The target is LYR motif-containing protein 2 from Kickxellaceae, or possibly one domain of it, and the binder is a 126-residue nanobody. All structures and binding outcomes here are computed predictions rather than laboratory measurements.

Target sequence: MHCTLRLATIAATKPPPLSFQQFIQRGKVIAMYRKYMRLTKRIPDKNDKREMRQWIRGDFDRYRSETDAQKIEVLLAQATRQYKEMESGMFSML

Starting nanobody: QVQLVESGGGLVQAGDSLRLSCAASGRTFSLYSMGWFRQALGKEREFVAVIRWIGGSTYYTDSVKGRFTISRDNAKNTVYLQMNSLKPEDTAVYYCARRNGVLAIGLDDPELYDYWGQGTQVTVSS

The predicted pose of the binder on its target:
Amino acid sequence: MHCTLRLATIAATKPPPLSFQQFIQRGKVIAMYRKYMRLTKRIPDKNDKREMRQWIRGDFDRYRSETDAQKIEVLLAQATRQYKEMESGMFSML
Amino acid sequence: QVQLVESGGGLVQAGDSLRLSCAASGRTFSLYSMGWFRQALGKEREFVAVIRWIGGSTYYTDSVKGRFTISRDNAKNTVYLQMNSLKPEDTAVYYCARRNGVLAIGLDDPELYDYWGQGTQVTVSS
């Protein structure tokens, strides 16, 4: 009984494996991150480029451990809309 | 590196309007999202409004929607807060701040803003 309870406690502290839906969502988040990073290649100033890449990394890292599928979909929708704003504005700037 | 200087505060009556300005120094102003926060006496600093760098999307705290308008003039490196229908509850020191993030995440979190102005006092008497 005592050893069984300890093993159950240890197992209960492990995060559950990602569902198929969460796995697919993780791939979408990574793809979005890469799209943002590709946009930074259009920035001619080396220091601006480095700062922007740091900003993008920081933003995406804040939600890297997120597992709530609904929250991840909200993030993806926001990131998609803001990507189009960034892309359009960079054409104006360049 | 970056300096933000607010102006336009003052003492007004309820129902009046004020326009705050924030002059920014630093290169590539158009690359930064700019926001306004406010802090009333004895309270924590609260988010008021932000304008996204490229595209110009705006976001407001619920208590100011429809009354306040944030805008920017990239040629003058200036962001504005037009405050209409002012209420005594709007009394606070108003701070301009710069955010370096790309995503609209934590817009109300002051820790995600890296440069701050000195603040300008707005006092609305009843």

Numbering runs sequentially along each chain, without an antibody scheme. The nanobody meets a largely helical surface with all three CDR loops. In CDR1, Arg27 forms salt bridges with target Asp45 and Asp48, and Thr28 hydrogen-bonds to Asp48. In CDR2, Trp53 lies against target Met52, Met86 and Met90. In CDR3, Val102 and Leu103 rest on target Tyr36 and nearby residues, while the loop backbone hydrogen-bonds to target Asp59 and Gln82.

Each round makes substitutions in the incumbent, the best nanobody so far, and is compared with it.

## Round 1

G55N/G101R makes predicted binding much stronger. In CDR3, Gly101 only grazes target Trp55 and Asp59, whereas Arg101 lies along Gly58 and Asp59. Its long side chain plausibly covers helix surface left open by the target's glycine and brings positive charge near the aspartate. In CDR2, Asn55 stays as marginal to target Glu85 as the glycine it replaces. The contacts point to Arg101, but neither substitution is tested alone. Both enter the incumbent.

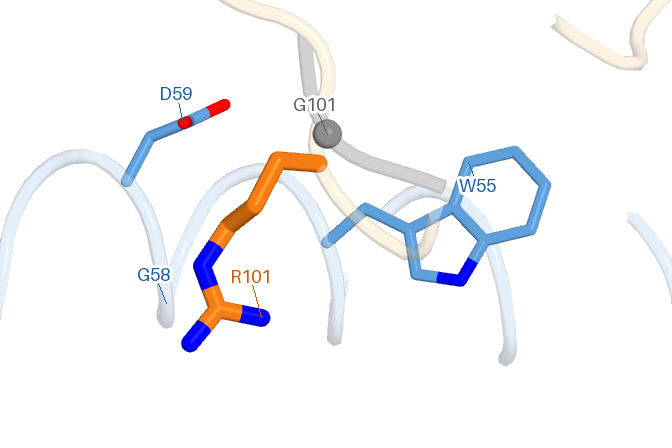
G101R beside target Trp55, Gly58 and Asp59, with the old side chain gray, the new one orange and target residues blue. These views use one predicted model apiece and draw its polar contacts as dashes; the description keeps to bonds found in a majority of the models.

## Round 2

With V102N/A104R, predicted affinity falls sharply, and the model cannot place the nanobody with confidence. In the incumbent's CDR3, Val102 sits against target Tyr36, Trp55 and Ile56, and the Ala104 backbone hydrogen-bonds to target Gln82. Asparagine may be too polar for the valine's hydrophobic surroundings, or arginine too bulky where the backbone approaches the target. The incumbent stays.

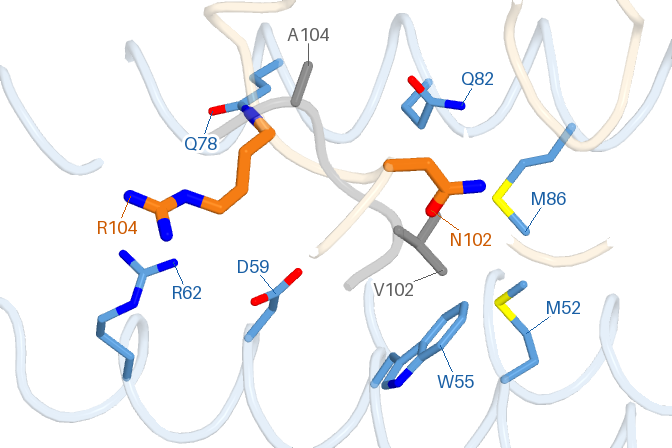
V102N/A104R with target Met52, Trp55, Asp59, Arg62, Gln78, Gln82 and Met86.

## Round 3

T28S/R101Y underperforms badly in silico and yields no reliable binding mode. Serine keeps the hydroxyl that Thr28 offers target Asp48, so it is the milder change. Tyrosine replaces the flexible, charged Arg101 with a rigid ring beside target Gly58 and Asp59, which seems the likelier problem. Neither is kept.

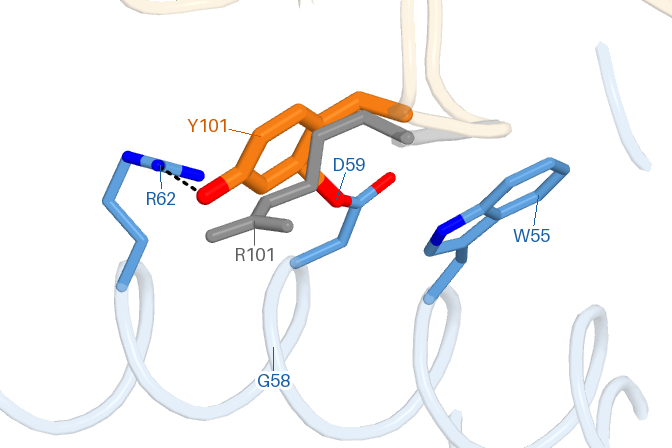
R101Y with target Trp55, Gly58, Asp59 and Arg62.

## Round 4

The predicted effect of R27N/L103N is strongly negative, leaving the nanobody's position uncertain. Arg27 gives up the charge that pairs with target Asp45. Leu103 normally fills a pocket lined by target Tyr36, Asp59, Phe60 and Ala79, and asparagine, though similar in size, would probably be costly to bury among those rings. The pair is discarded.

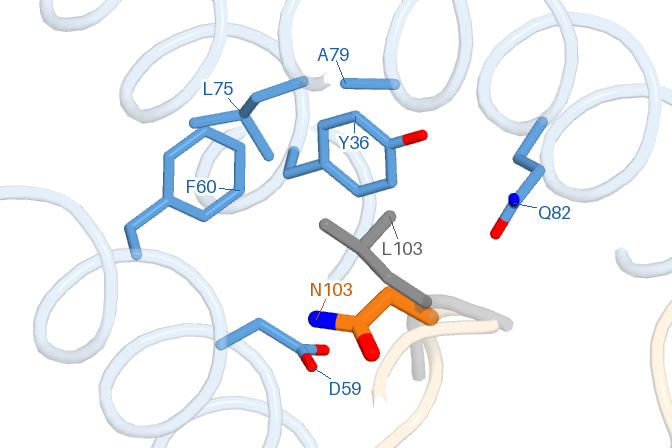
L103N laid onto the incumbent's pose, with target Tyr36, Asp59, Phe60, Leu75, Ala79 and Gln82.

## Round 5

R52L/D109E raises predicted affinity. In CDR2, Arg52 has a hydrogen bond to target Gln82 and a salt bridge with Glu85, while Leu52 makes no lasting contact. In CDR3, Asp109 scarcely reaches target Arg62, but Glu109, one methylene longer, forms a salt bridge with it. The new ion pair may outweigh the lost interactions, or Arg52 may have contributed little. Both substitutions are carried forward.

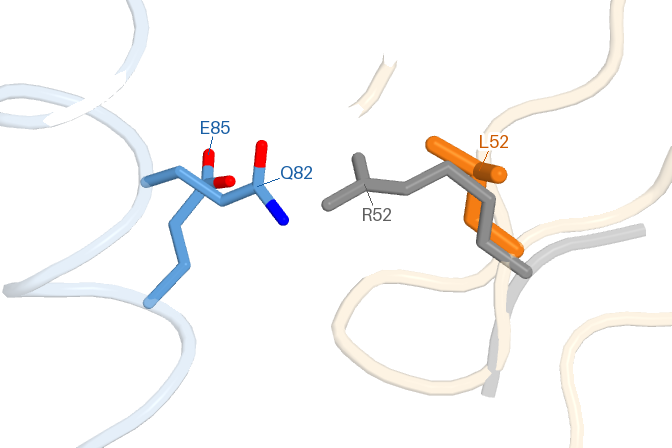
R52L with target Gln82 and Glu85.

## Round 6

Predicted binding is far weaker with L103Y/I105S, and no dependable complex emerges. Tyrosine may overfill the Leu103 pocket beside target Tyr36 and Phe60. Serine removes the hydrocarbon that Ile105 lays against target Tyr63 and Gln78. Either could unseat CDR3, and the incumbent is retained.

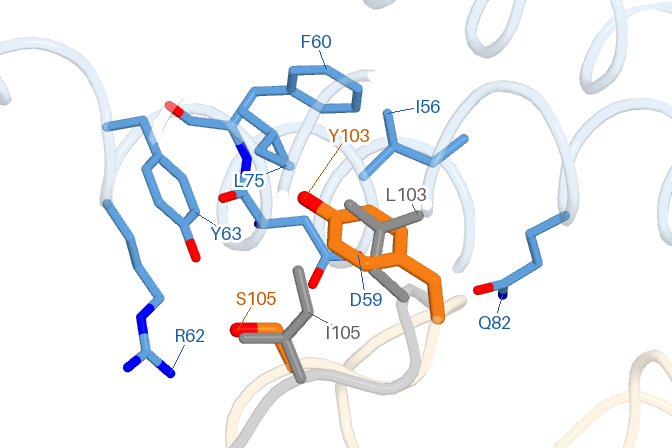
L103Y/I105S laid onto the incumbent's pose, with target Ile56, Asp59, Phe60, Arg62, Tyr63, Leu75 and Gln82.

## Round 7

L52I/W53F outperforms the incumbent in silico. Like the leucine before it, Ile52 has no persistent target contact. Phe53 keeps the tryptophan's contacts with target Met52 and Met90 but loses Met86 and Met93. Meanwhile, binder Tyr32 settles against target Trp55, and binder Val102 reaches target Met52. A smaller ring may let neighboring loops sit closer, although an indirect effect of Ile52 is also possible. This becomes the incumbent.

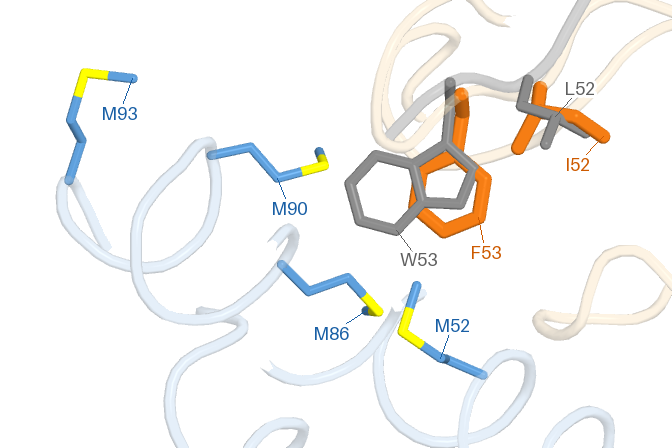
L52I/W53F with target Met52, Met86, Met90 and Met93.

## Round 8

Under T28I/R101G, predicted affinity drops steeply. Ile28 lacks the hydroxyl that bonds to target Asp48 and only brushes that residue. Gly101 gives up the arginine's packing along target Gly58 and Asp59. Binder Arg27 gains salt bridges with target Asp45 and Asp48, apparently without compensating. The result fits a role for Arg101 in round 1, though the lost hydrogen bond may share the blame. Both substitutions are dropped.

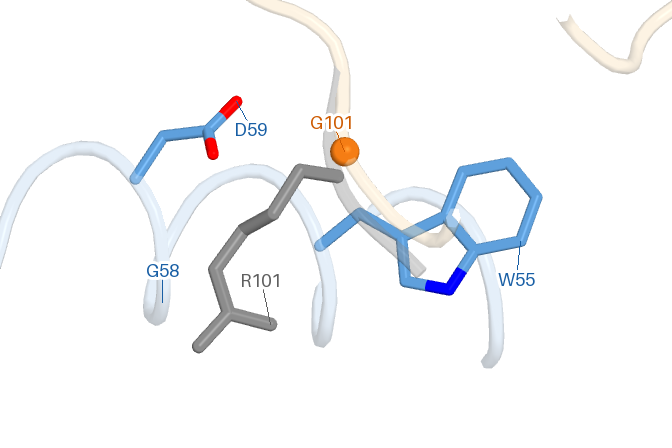
R101G with target Trp55, Gly58 and Asp59.

## Round 9

I54N/A104P has a negative predicted effect. Ile54 in CDR2 lies against target Gln82, Glu85 and Met86; Asn54 keeps Glu85 and hydrogen-bonds to the target's Gly89 backbone, but leaves Gln82 and Met86. Proline has no amide hydrogen and restricts the backbone, which may explain why position 104 loses its hydrogen bond to target Gln82. The Tyr32 and Val102 contacts gained in round 7 also disappear. The incumbent stands.

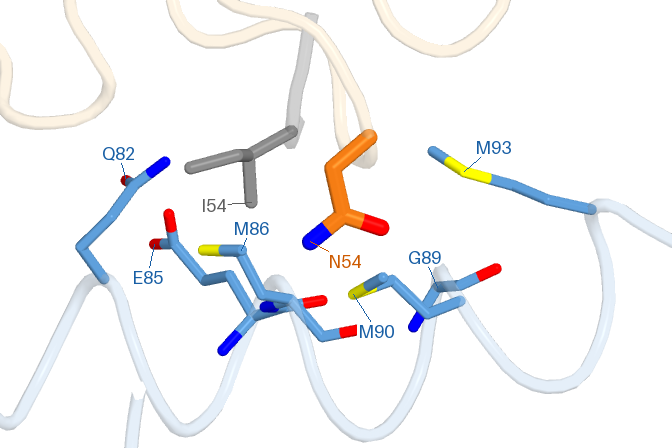
I54N with target Gln82, Glu85, Met86, Gly89, Met90 and Met93.

## Round 10

R27H/F53Y weakens predicted binding greatly. The incumbent's Arg27 touches target Asn47 and pairs with Glu51, despite lying near the like-charged Arg50; His27 merely skims Asp48. Tyr53 keeps target Met90 but loses Met52, perhaps because its hydroxyl suits the methionine patch poorly. A new salt bridge from binder Arg101 to target Asp59 does not rescue the variant, which is set aside.

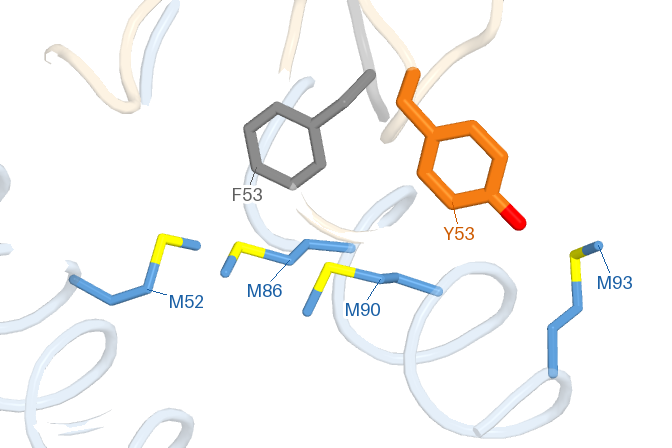
F53Y with target Met52, Met86, Met90 and Met93.

## Round 11

V102E/A104S falls far short of the incumbent in silico, with no trustworthy placement. Val102 is now surrounded by target Tyr36, Met52, Trp55, Ile56 and Met86, and its backbone bonds to Asp59 and Gln82. Glutamate would bury a negative charge in this hydrophobic site, close to the target's aspartate. That seems more disruptive than adding a hydroxyl at Ala104, though the two are not separated. Neither is adopted.

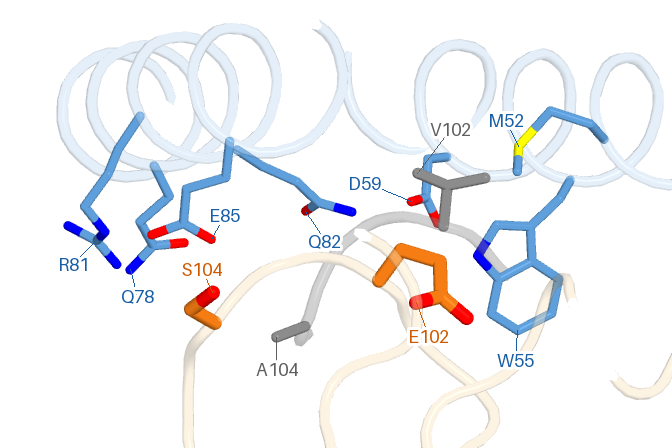
V102E/A104S with target Met52, Trp55, Asp59, Gln78, Arg81, Gln82 and Glu85.

## Round 12

Predicted affinity falls with L31K/L112Q. In CDR1, Leu31 contacts target Asp48, Met52 and Phe91. Lys31 forms a salt bridge with Asp48 and reaches Leu94, but abandons Met52 and Phe91, suggesting that nonpolar packing is worth more here than an ion pair. In CDR3, both Leu112 and Gln112 make only glancing contact with target Arg62. The incumbent is unchanged.

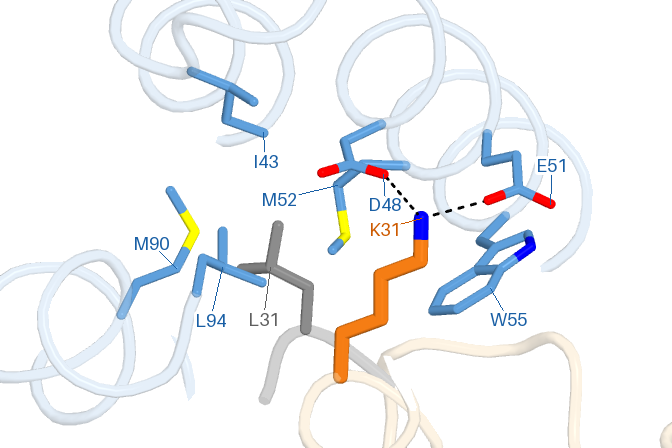
L31K with target Ile43, Asp48, Glu51, Met52, Trp55, Met90 and Leu94.

## Round 13

F53L/L103H has a large negative predicted effect, and the model settles on no convincing arrangement. Leucine removes the aromatic face that Phe53 presents to target Met52 and Met90. Histidine puts a polar ring into the Leu103 pocket by target Tyr36 and Phe60. As in rounds 4 and 6, losing Leu103 accompanies losing the pose. The variant is not kept.

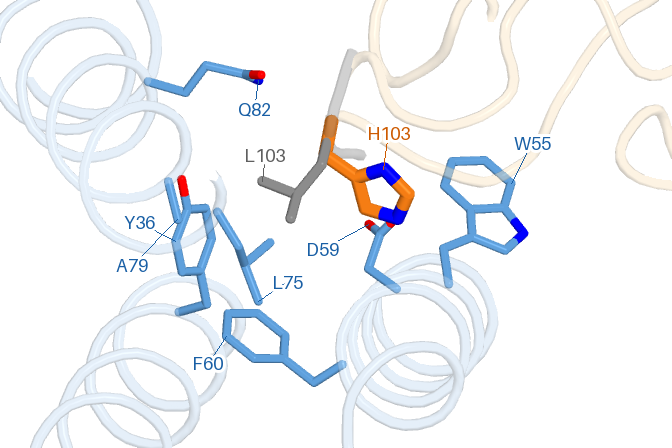
L103H laid onto the incumbent's pose, with target Tyr36, Trp55, Asp59, Phe60, Leu75, Ala79 and Gln82.

## Round 14

For N100Y/R101Y, predicted binding is much weaker and the docking is unreliable. In the incumbent, Asn100 rests on target Trp55 and Arg101 on Gly58 and Asp59. Adjacent tyrosines may crowd CDR3 against this helix. Tyr101 also features in round 3, which strengthens the suspicion against it without clearing Tyr100. The incumbent remains.

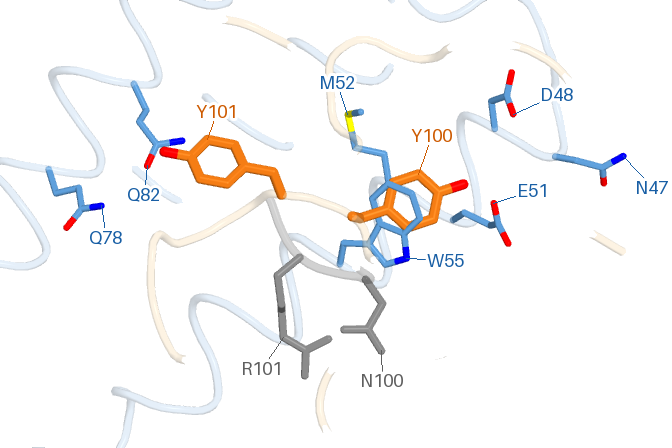
N100Y/R101Y laid onto the incumbent's pose, with target Asn47, Asp48, Glu51, Met52, Trp55, Gln78 and Gln82.

## Round 15

N100R/L103A lowers predicted affinity severely, giving no well-defined complex. Arginine is much longer than the asparagine beside target Trp55. Alanine would leave the pocket between target Tyr36, Phe60 and Ala79 largely empty, so being nonpolar is probably not enough at position 103. Both are rejected.

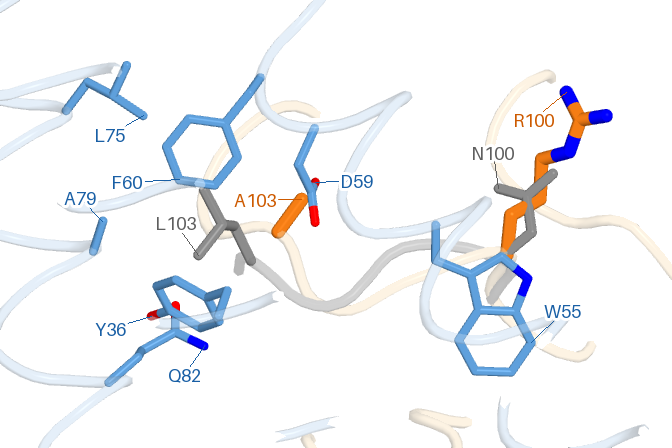
N100R/L103A laid onto the incumbent's pose, with target Tyr36, Trp55, Asp59, Phe60, Leu75, Ala79 and Gln82.

## Round 16

R27L/V102Y underperforms by a wide margin in silico. Leu27 loses the arginine's salt bridge with target Glu51 and finds no stable partner. Tyr102 preserves the backbone hydrogen bonds and still meets target Met52, Ile56 and Met86, but no longer Tyr36 or Trp55. Binder Phe53 also loses target Met52. The site appears to admit a large ring while fitting valine better, and the incumbent holds.

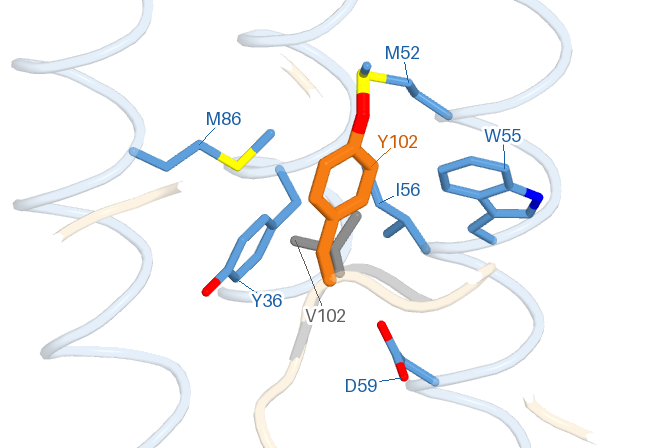
V102Y with target Tyr36, Met52, Trp55, Ile56, Asp59 and Met86.

## Round 17

R27N/I54F leaves predicted binding essentially unchanged. Asn27 forfeits the contacts with target Asn47 and Glu51, but also removes a positive charge from beside Arg50. Phe54 meets the same target residues as isoleucine: Gln82, Glu85 and Met86. Unless the two effects cancel, both positions have some latitude, which points to L103N as the main cause in round 4. The incumbent is kept.

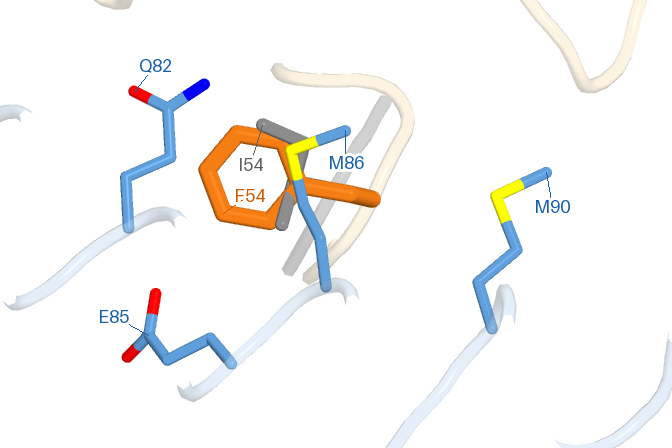
I54F with target Gln82, Glu85, Met86 and Met90.

## Final design

The best design is the one from round 7, carrying R52I/W53F/G55N/G101R/D109E relative to the start. Its predicted binding is much stronger than that of the starting nanobody, and its interface is modelled with confidence.

Final sequence: QVQLVESGGGLVQAGDSLRLSCAASGRTFSLYSMGWFRQALGKEREFVAVIIFINGSTYYTDSVKGRFTISRDNAKNTVYLQMNSLKPEDTAVYYCARRNRVLAIGLDEPELYDYWGQGTQVTVSS

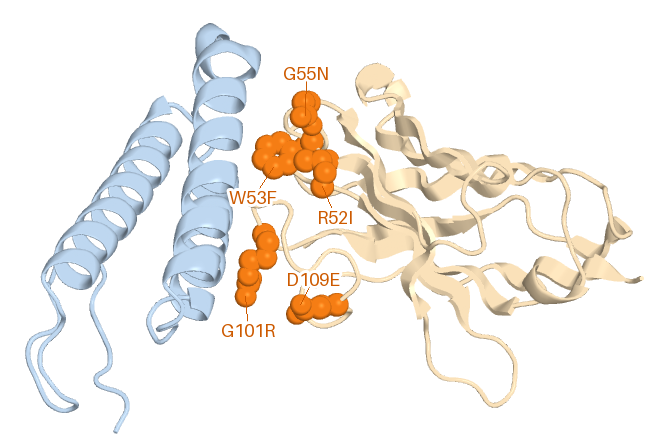
The whole final complex, with the target pale blue, the binder pale orange and side chains that differ from the start as orange spheres.

Because substitutions come in pairs, the preferences at single positions are inferences. The predictions favor an interface centered on CDR3, with compact, nonpolar Val102 among target Tyr36, Met52, Trp55, Ile56 and Met86, and Leu103 in the pocket by target Tyr36, Phe60 and Ala79. Binder Ala104 helps maintain the loop's backbone bonding to target Gln82, and Ile105 covers target Tyr63. Around this core, they favor modestly sized Asn100 on target Trp55, long, positive Arg101 along target Gly58 and Asp59, and Glu109 reaching target Arg62.

In the other loops, they favor nonpolar Leu31 and Phe53 around target Met52, a hydrophobic residue at binder position 54 beside target Met86, and hydrogen bonds from Thr28 to target Asp48 and from Asn55 to target Glu85. Binder position 52 needs no direct contact, and the charge at 27 may be dispensable.

The predictions disfavor polar, charged or bulky replacements at 102, every tested departure from leucine at 103, proline at 104, tyrosine at 53 or 101, and giving up nonpolar packing to gain a peripheral hydrogen bond or salt bridge.